Side-chain substitutions in a minibinder against Leptospira Hfq

The starting design was a 94-residue minibinder directed at the RNA-binding protein Hfq of Leptospira interrogans serogroup Icterohaemorrhagiae serovar copenhageni. None of these binders was made or assayed; structures and binding effects alike were computed.

Target sequence: MSAKNNIQDQLLNTARKDKLDLTIYLLNGVPLKGKVVSFDNFTIVLEQENKQSLVYKHAISTIIPAKIIKLYTEEAKDNKDAAQG

Starting design: SKEIEEEKKKLLKELFELAEESKKAQYEYLRKQGIDTKNVYVNQQIPDDASKEKLNEIELFLKENIKKYKDKDKEIVKILKKALKVVRKIKKLN

Co-folded model of the target and the binder:
């Protein structure tokens, strides 16, 4: 089925596209900082100070972007502009 | 078969709902700890399909999250254990 409602993918795509700094907290408590270079269904590649790190999605607890990222919500359909002139 | 695919879709929907329930409970836990959650995104592993590889990753994620919350929040653990059972049911149908 489609991944259209995958909030994590929206977050990662926006962070990569906008080159946003992220802090990723792993489940073991380790913080990782960097920018998203690429990702797939299982992994994220972060870049920090000219080094790339492979991060497994299953090991991530939380993601904290440096700026608030607007994500798709159900209210997006309520924001449809019905302005008839 | 057709019956198996229908059951997988039903279980995937249940798993999505449990993941949303877990996410809400984790945000509530963070707020009770005094954390401002405005810019915090709790990680979720939700399948886009029922592939064996994705289900294995979700199972590992759930086991690790249960371990994290075992002595911290029994409601979160209860939800995660329900999700783990659903994942295992889907894997048996594969």
């Amino acid at each position: 089925m489609s991944a259209k409602n995958n909030i994590q993918d929206q977050l990662l795509n926006t962070a990569r596209k906008d080159k946003l700094d992220l802090t990723i907290y792993l489940l073991n408590g380790v913080p990782l900082k960097g920018k998203v270079v690429s990702f797939d269904n299982f992994t994220i590649v972060l870049e920090q100070e000219n080094k790339q790190s492979l991060v497994y999605k299953h090991a991530i607890s939380t993601i904290i972007p440096a700026k608030i990222i607007k994500l798709y919500t159900e209210e997006a359909k309520d924001n449809k502009d019905a302005a008839q002139g | 078969s057709k019956e198996i695919e229908e059951e997988k879709k039903k279980l995937l929907k249940e798993l999505f709902e449990l993941a949303e329930e877990s996410k809400k409970a984790q945000y509530e836990y963070l707020r009770k700890q005094g954390i401002d959650t405005k810019n915090v995104y709790v990680n979720q592993q939700i399948p886009d399909d029922a592939s064996k590889e994705k289900l294995n990753e979700i199972e590992l994620f759930l086991k690790e999250n249960i371990k994290k919350y075992k002595d911290k929040d029994k409601e979160i653990v209860k939800i995660l254990k329900k999700a783990l059972k659903v994942v295992r049911k889907i894997k048996k149908l594969n």

The binder met the target with a loop and its second helix. The loop ran beside a target strand, binder Y41 and N43 pairing backbone to backbone with target I63 and S61. Binder N39 lay against target P65 and I68, while the Y41 ring reached target L11 and L71. On the helix, binder E53 and E57 met target F42; binder E57, L60 and F61 gathered around target H58; and binder F61 and E64 covered target L27. Each design below made one substitution in the best design so far, the incumbent, and was compared with it.

1. Variant V40→Y was predicted to lower affinity. Tyrosine rested on target T62 and I64 as valine had, but its loop neighbours N39, N43 and Q45 lost their packing against target P65, S61 and K57, respectively. The ring may have been too bulky to let the loop lie close along the strand. Valine stayed.

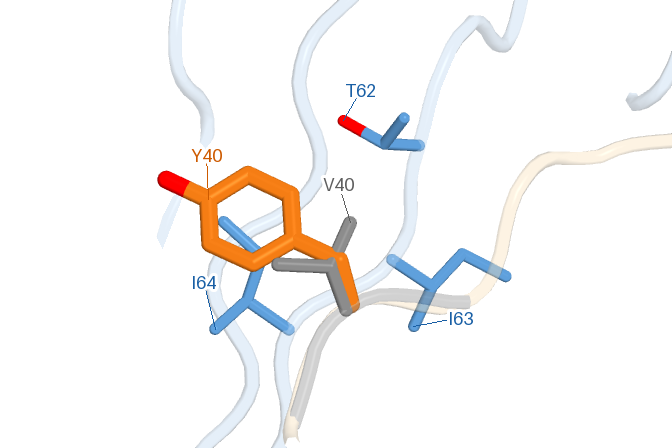
V40→Y beside target T62, I63 and I64, with the old side chain gray, the new one orange and target residues blue. Each close-up shows one of several predicted models, with close polar atoms joined by dashes; the discussion ignores those that don't recur across predictions.

2. When N65→F was introduced into the incumbent, modelled binding was weakened. The asparagine, on the second helix, had only grazed target L27. The variant could not be placed reliably on the target, so no contacts explained the loss, and it was set aside.

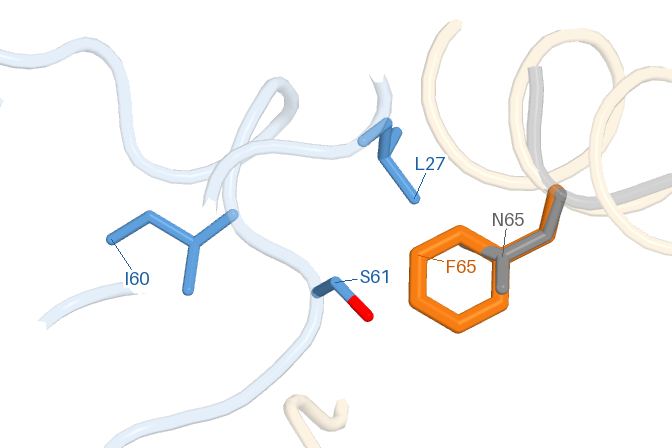
N65→F with target L27, I60 and S61.

3. E53→R yielded a tighter predicted binder and became the incumbent. Both side chains lay against target F42 from the second helix, and the only other change was that binder N39 stopped packing against target P65. The contacts left the gain unexplained, although arginine's flat, positive end generally suits an aromatic face better than a carboxylate does.

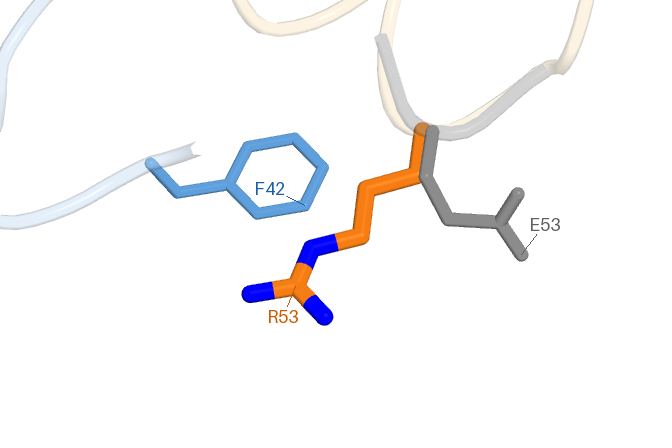
E53→R with target F42.

4. Variant F16→L was computed to preserve affinity and was not adopted. Phenylalanine, on the first helix, had no lasting target contact. In a shifted pose, the leucine and binder L12 reached target M1, and binder E20 hydrogen-bonded to target N5. Binder F61 and N65 meanwhile left target L27, so gains near the target's N-terminus perhaps offset losses at the main site.

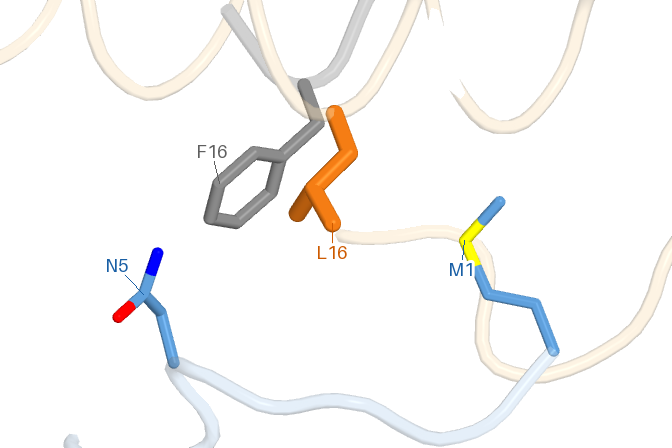
F16→L with target M1 and N5.

5. With E57→T in the incumbent, predicted binding weakened. Threonine still touched target F42 and H58 from the second helix but lacked glutamate's hydrogen bond to the histidine, probably because it was too short. Binder F61 and N65 also left target L27, and new contacts with target M1 and N5 did not compensate. Glutamate was retained.

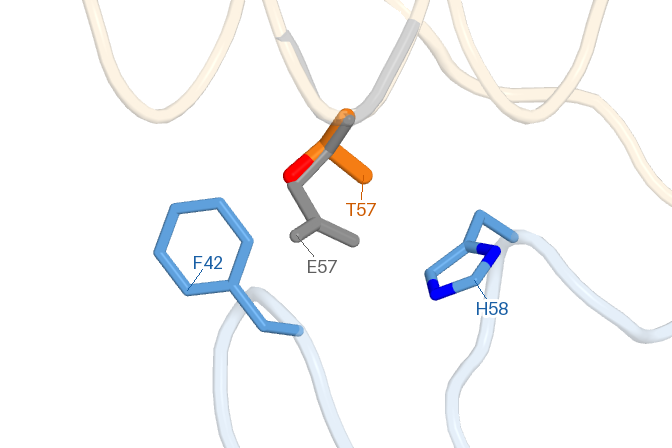
E57→T with target F42 and H58.

6. Q44→T gave a looser binder in the model and was dropped. This loop glutamine had only brushed target Q8, and threonine found no steady partner. Elsewhere, binder K54 gained a hydrogen bond to the backbone of target N41, but binder E64 left target L27 and binder E20 approached the like charge of target E75. The cost may have been indirect, with a β-branched residue altering the loop's shape.

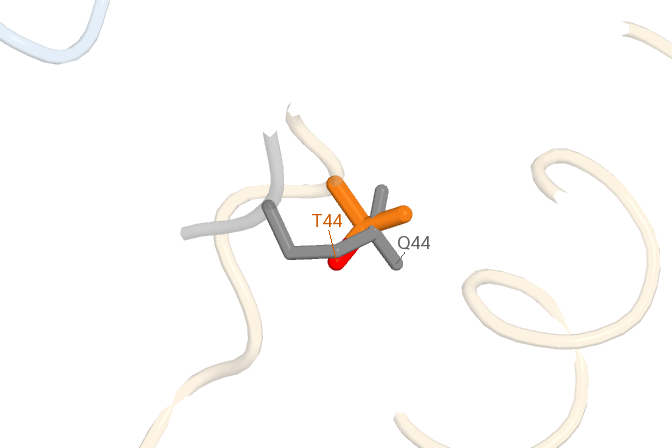
Q44→T, with no target residue near enough to be drawn.

7. Variant N43→I was predicted to leave affinity about the same. Asparagine had hydrogen-bonded to target Q8 and the backbones of target K57 and I60. Isoleucine gave up those bonds, kept the backbone pairing with target S61, and packed against target Q8 and I60 through I63. The pose shifted, and the second helix lost part of its hold on target H58. Added nonpolar contact apparently balanced these losses, and the incumbent stood.

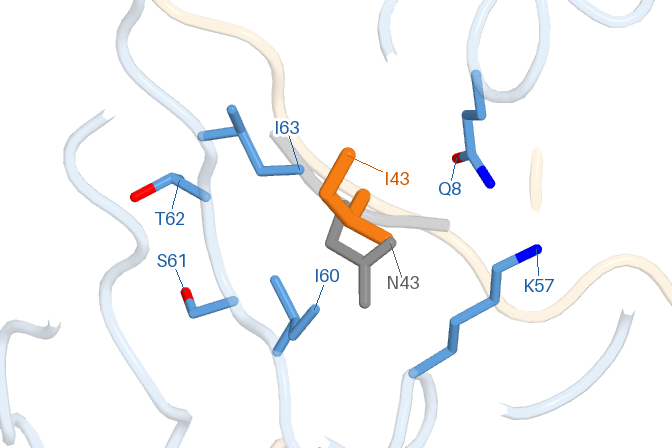
N43→I with target Q8, K57 and I60 through I63.

8. When E64→L was introduced, computed binding improved, and the substitution joined R53 in the incumbent. Both residues met target L27 from the second helix, but leucine offered it a wholly nonpolar partner, plausibly avoiding the cost of partly burying a charge. Binder N39 regained its packing against target P65, while binder K38 left target I68.

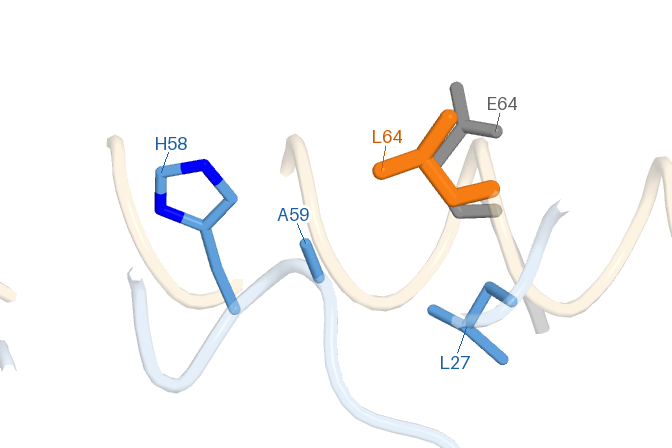
E64→L with target L27, H58 and A59.

9. N39→W, applied to this incumbent, yielded a far looser predicted binder and was discarded. The loop asparagine had hydrogen-bonded to the backbone of target P65 and nestled against that proline and target I68. Tryptophan instead spread over target A66, K67 and I68 without the bond, and binder Q45 lost its own bond to the backbone of target K57. A larger surface seemed a poor exchange for a well-placed amide.

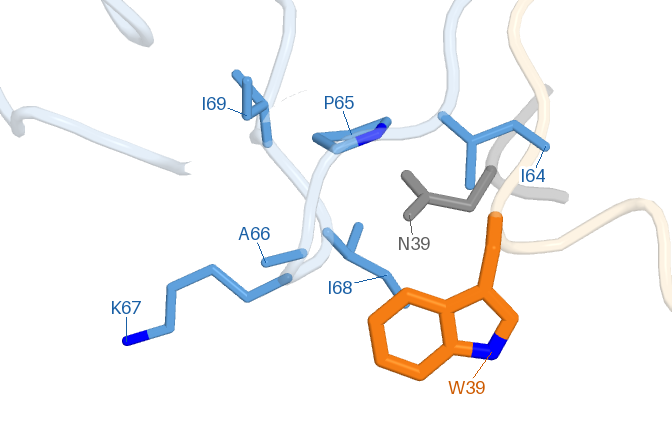
N39→W with target I64 through I69.

10. Variant I46→A was modelled as affinity-preserving and was not carried forward. Neither residue at this loop position held a steady target contact, which suggested that the side chain contributed little. Elsewhere the changes ran both ways: binder L64 gained target H58, for example, while binder Q44 and Q45 lost hydrogen bonds to target Q8 and K57.

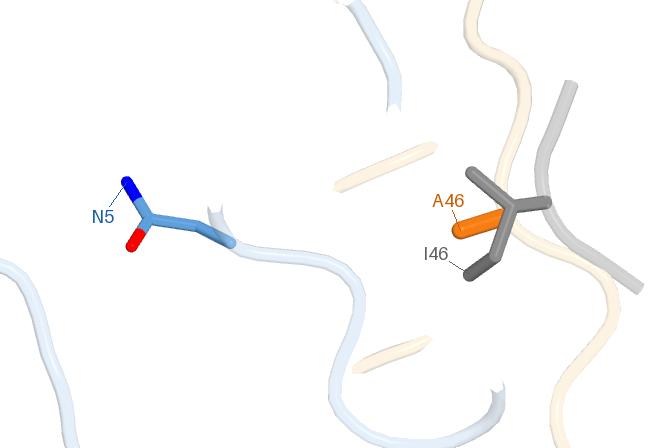
I46→A with target N5.

11. When N39→E was introduced, predicted binding was greatly weakened. Glutamate kept the contact with target I68 but lost both the packing and the hydrogen bond at target P65. A proline backbone can only accept a hydrogen bond, which an amide can donate and a carboxylate cannot, and this likely contributed. Binder Q44 also lost its bond to target Q8, and binder R53 left target F42. Asparagine remained.

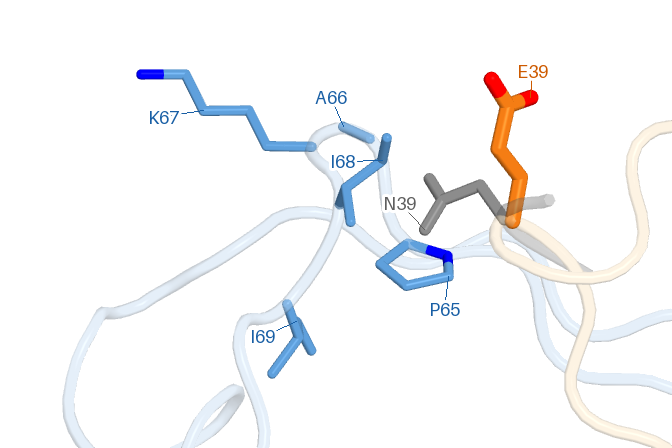
N39→E with target P65 through I69.

12. R53→V produced a much looser binder by computation and was rejected. Arginine had rested on target F42, whereas the valine variant settled into no dependable pose. Any explanation was therefore tentative, but valine lacks the reach of both arginine and glutamate and is less favorable in a helix.

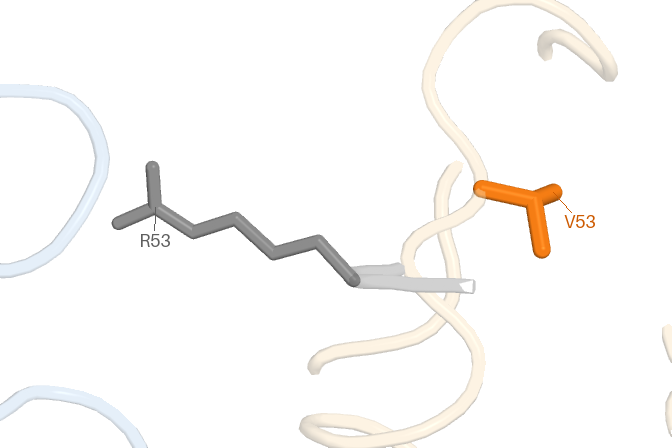
R53→V, with the old binder laid onto the new pose and no target residue near enough to be drawn.

13. Variant L64→D was predicted to reduce affinity, so leucine was kept. Aspartate still touched target L27, returning a charge to that nonpolar neighbour, presumably with the same drawback as the original glutamate. Binder Q44, Q45 and E57 lost hydrogen bonds to target Q8, K57 and H58. New salt bridges from binder K23 and R31 to target E75 and D78 did not make up the difference.

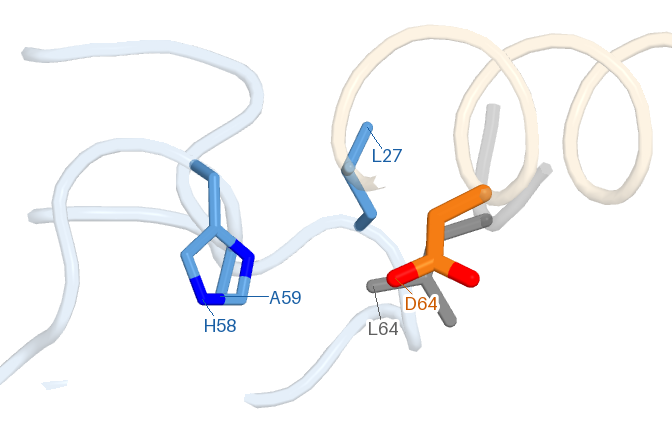
L64→D with target L27, H58 and A59.

14. When Q45→M was introduced, modelled binding improved, and this design became the incumbent. The loop glutamine had hydrogen-bonded to the backbone of target K57. Methionine instead packed against target K57 and H58, and binder L64 also reached that histidine. A flexible, nonpolar side chain probably fitted the lysine's hydrocarbon stem and the adjacent ring well enough to outweigh the lost bond.

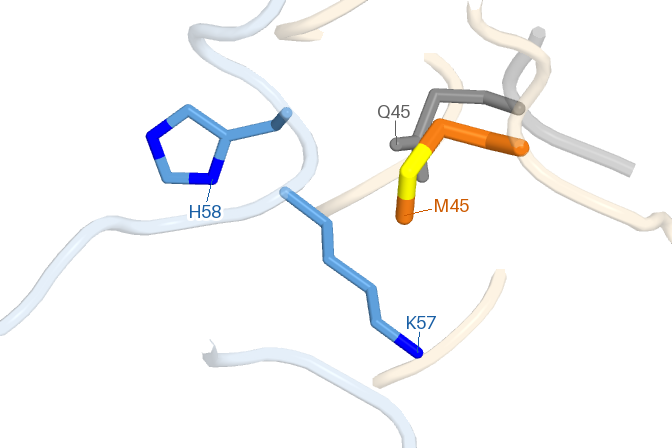
Q45→M with target K57 and H58.

15. K54→E yielded a binder predicted to be roughly equivalent to the incumbent, which stayed in place. Either residue lay against target F42 from the second helix, suggesting that the sign of the charge mattered little here. The first helix picked up contacts with target K4, N5 and G85, while binder N39 and Y41 lost some with target P65, I69 and L71.

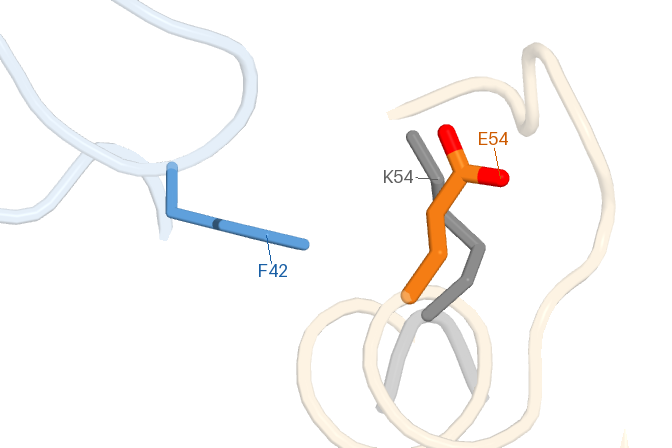
K54→E with target F42.

16. Variant N39→W, now made alongside binder M45, was computed to lower affinity and was not kept. Here asparagine had hydrogen-bonded to the backbones of target P65 and K67, whereas tryptophan merely leaned on target K67 and I68. Binder Y41 also exchanged its contacts with target P65, I69 and L71 for target I7 and Q8. The small amide thus appeared to help hold this part of the loop in position.

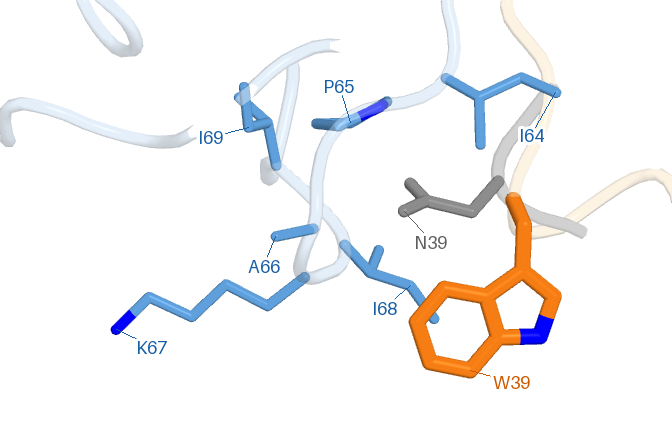
N39→W in the M45 binder, with target I64 through I69.

The best design overall was design 14, carrying E53→R/E64→L/Q45→M. It was predicted to bind far better than the starting design, and its interface was modelled with confidence.

Final design: SKEIEEEKKKLLKELFELAEESKKAQYEYLRKQGIDTKNVYVNQMIPDDASKRKLNEIELFLKLNIKKYKDKDKEIVKILKKALKVVRKIKKLN

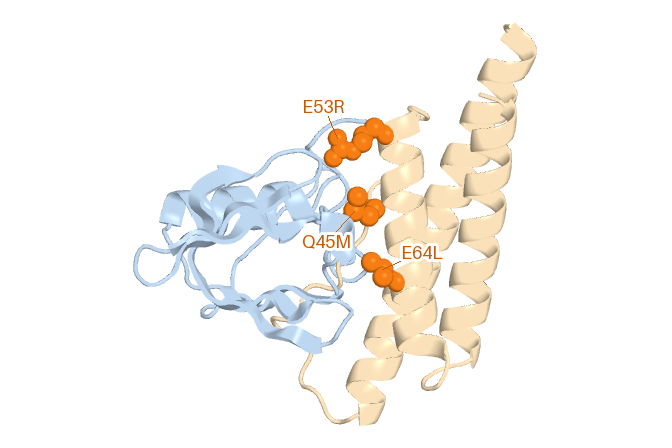
The whole final complex, with the target pale blue, the binder pale orange and the side chains from E53→R/E64→L/Q45→M as orange spheres.

Against this target, the predictions favored a loop paired with the strand at target S61 and I63, together with a helix covering target F42, H58 and L27. In the binder's loop, they favored a small hydrogen-bond donor at 39, a compact side chain at 40, glutamine over threonine at 44, and a flexible nonpolar residue at 45. Binder Y41 was central to the modelled interface but was never varied, while position 43 accepted asparagine or isoleucine with its backbone pairing intact.

On the binder's helix, they favored arginine at 53 against target F42, glutamate at 57 to hydrogen-bond with target H58, and leucine at 64 against target L27. Binder positions 16, 46 and 54 each tolerated the one substitution tried. The predictions argued most strongly against tryptophan or glutamate at 39 and valine at 53, and also against aromatic bulk at 40 or 65, threonine at 57 and an acidic residue at 64. New contacts with the target's chain ends never accompanied a predicted improvement.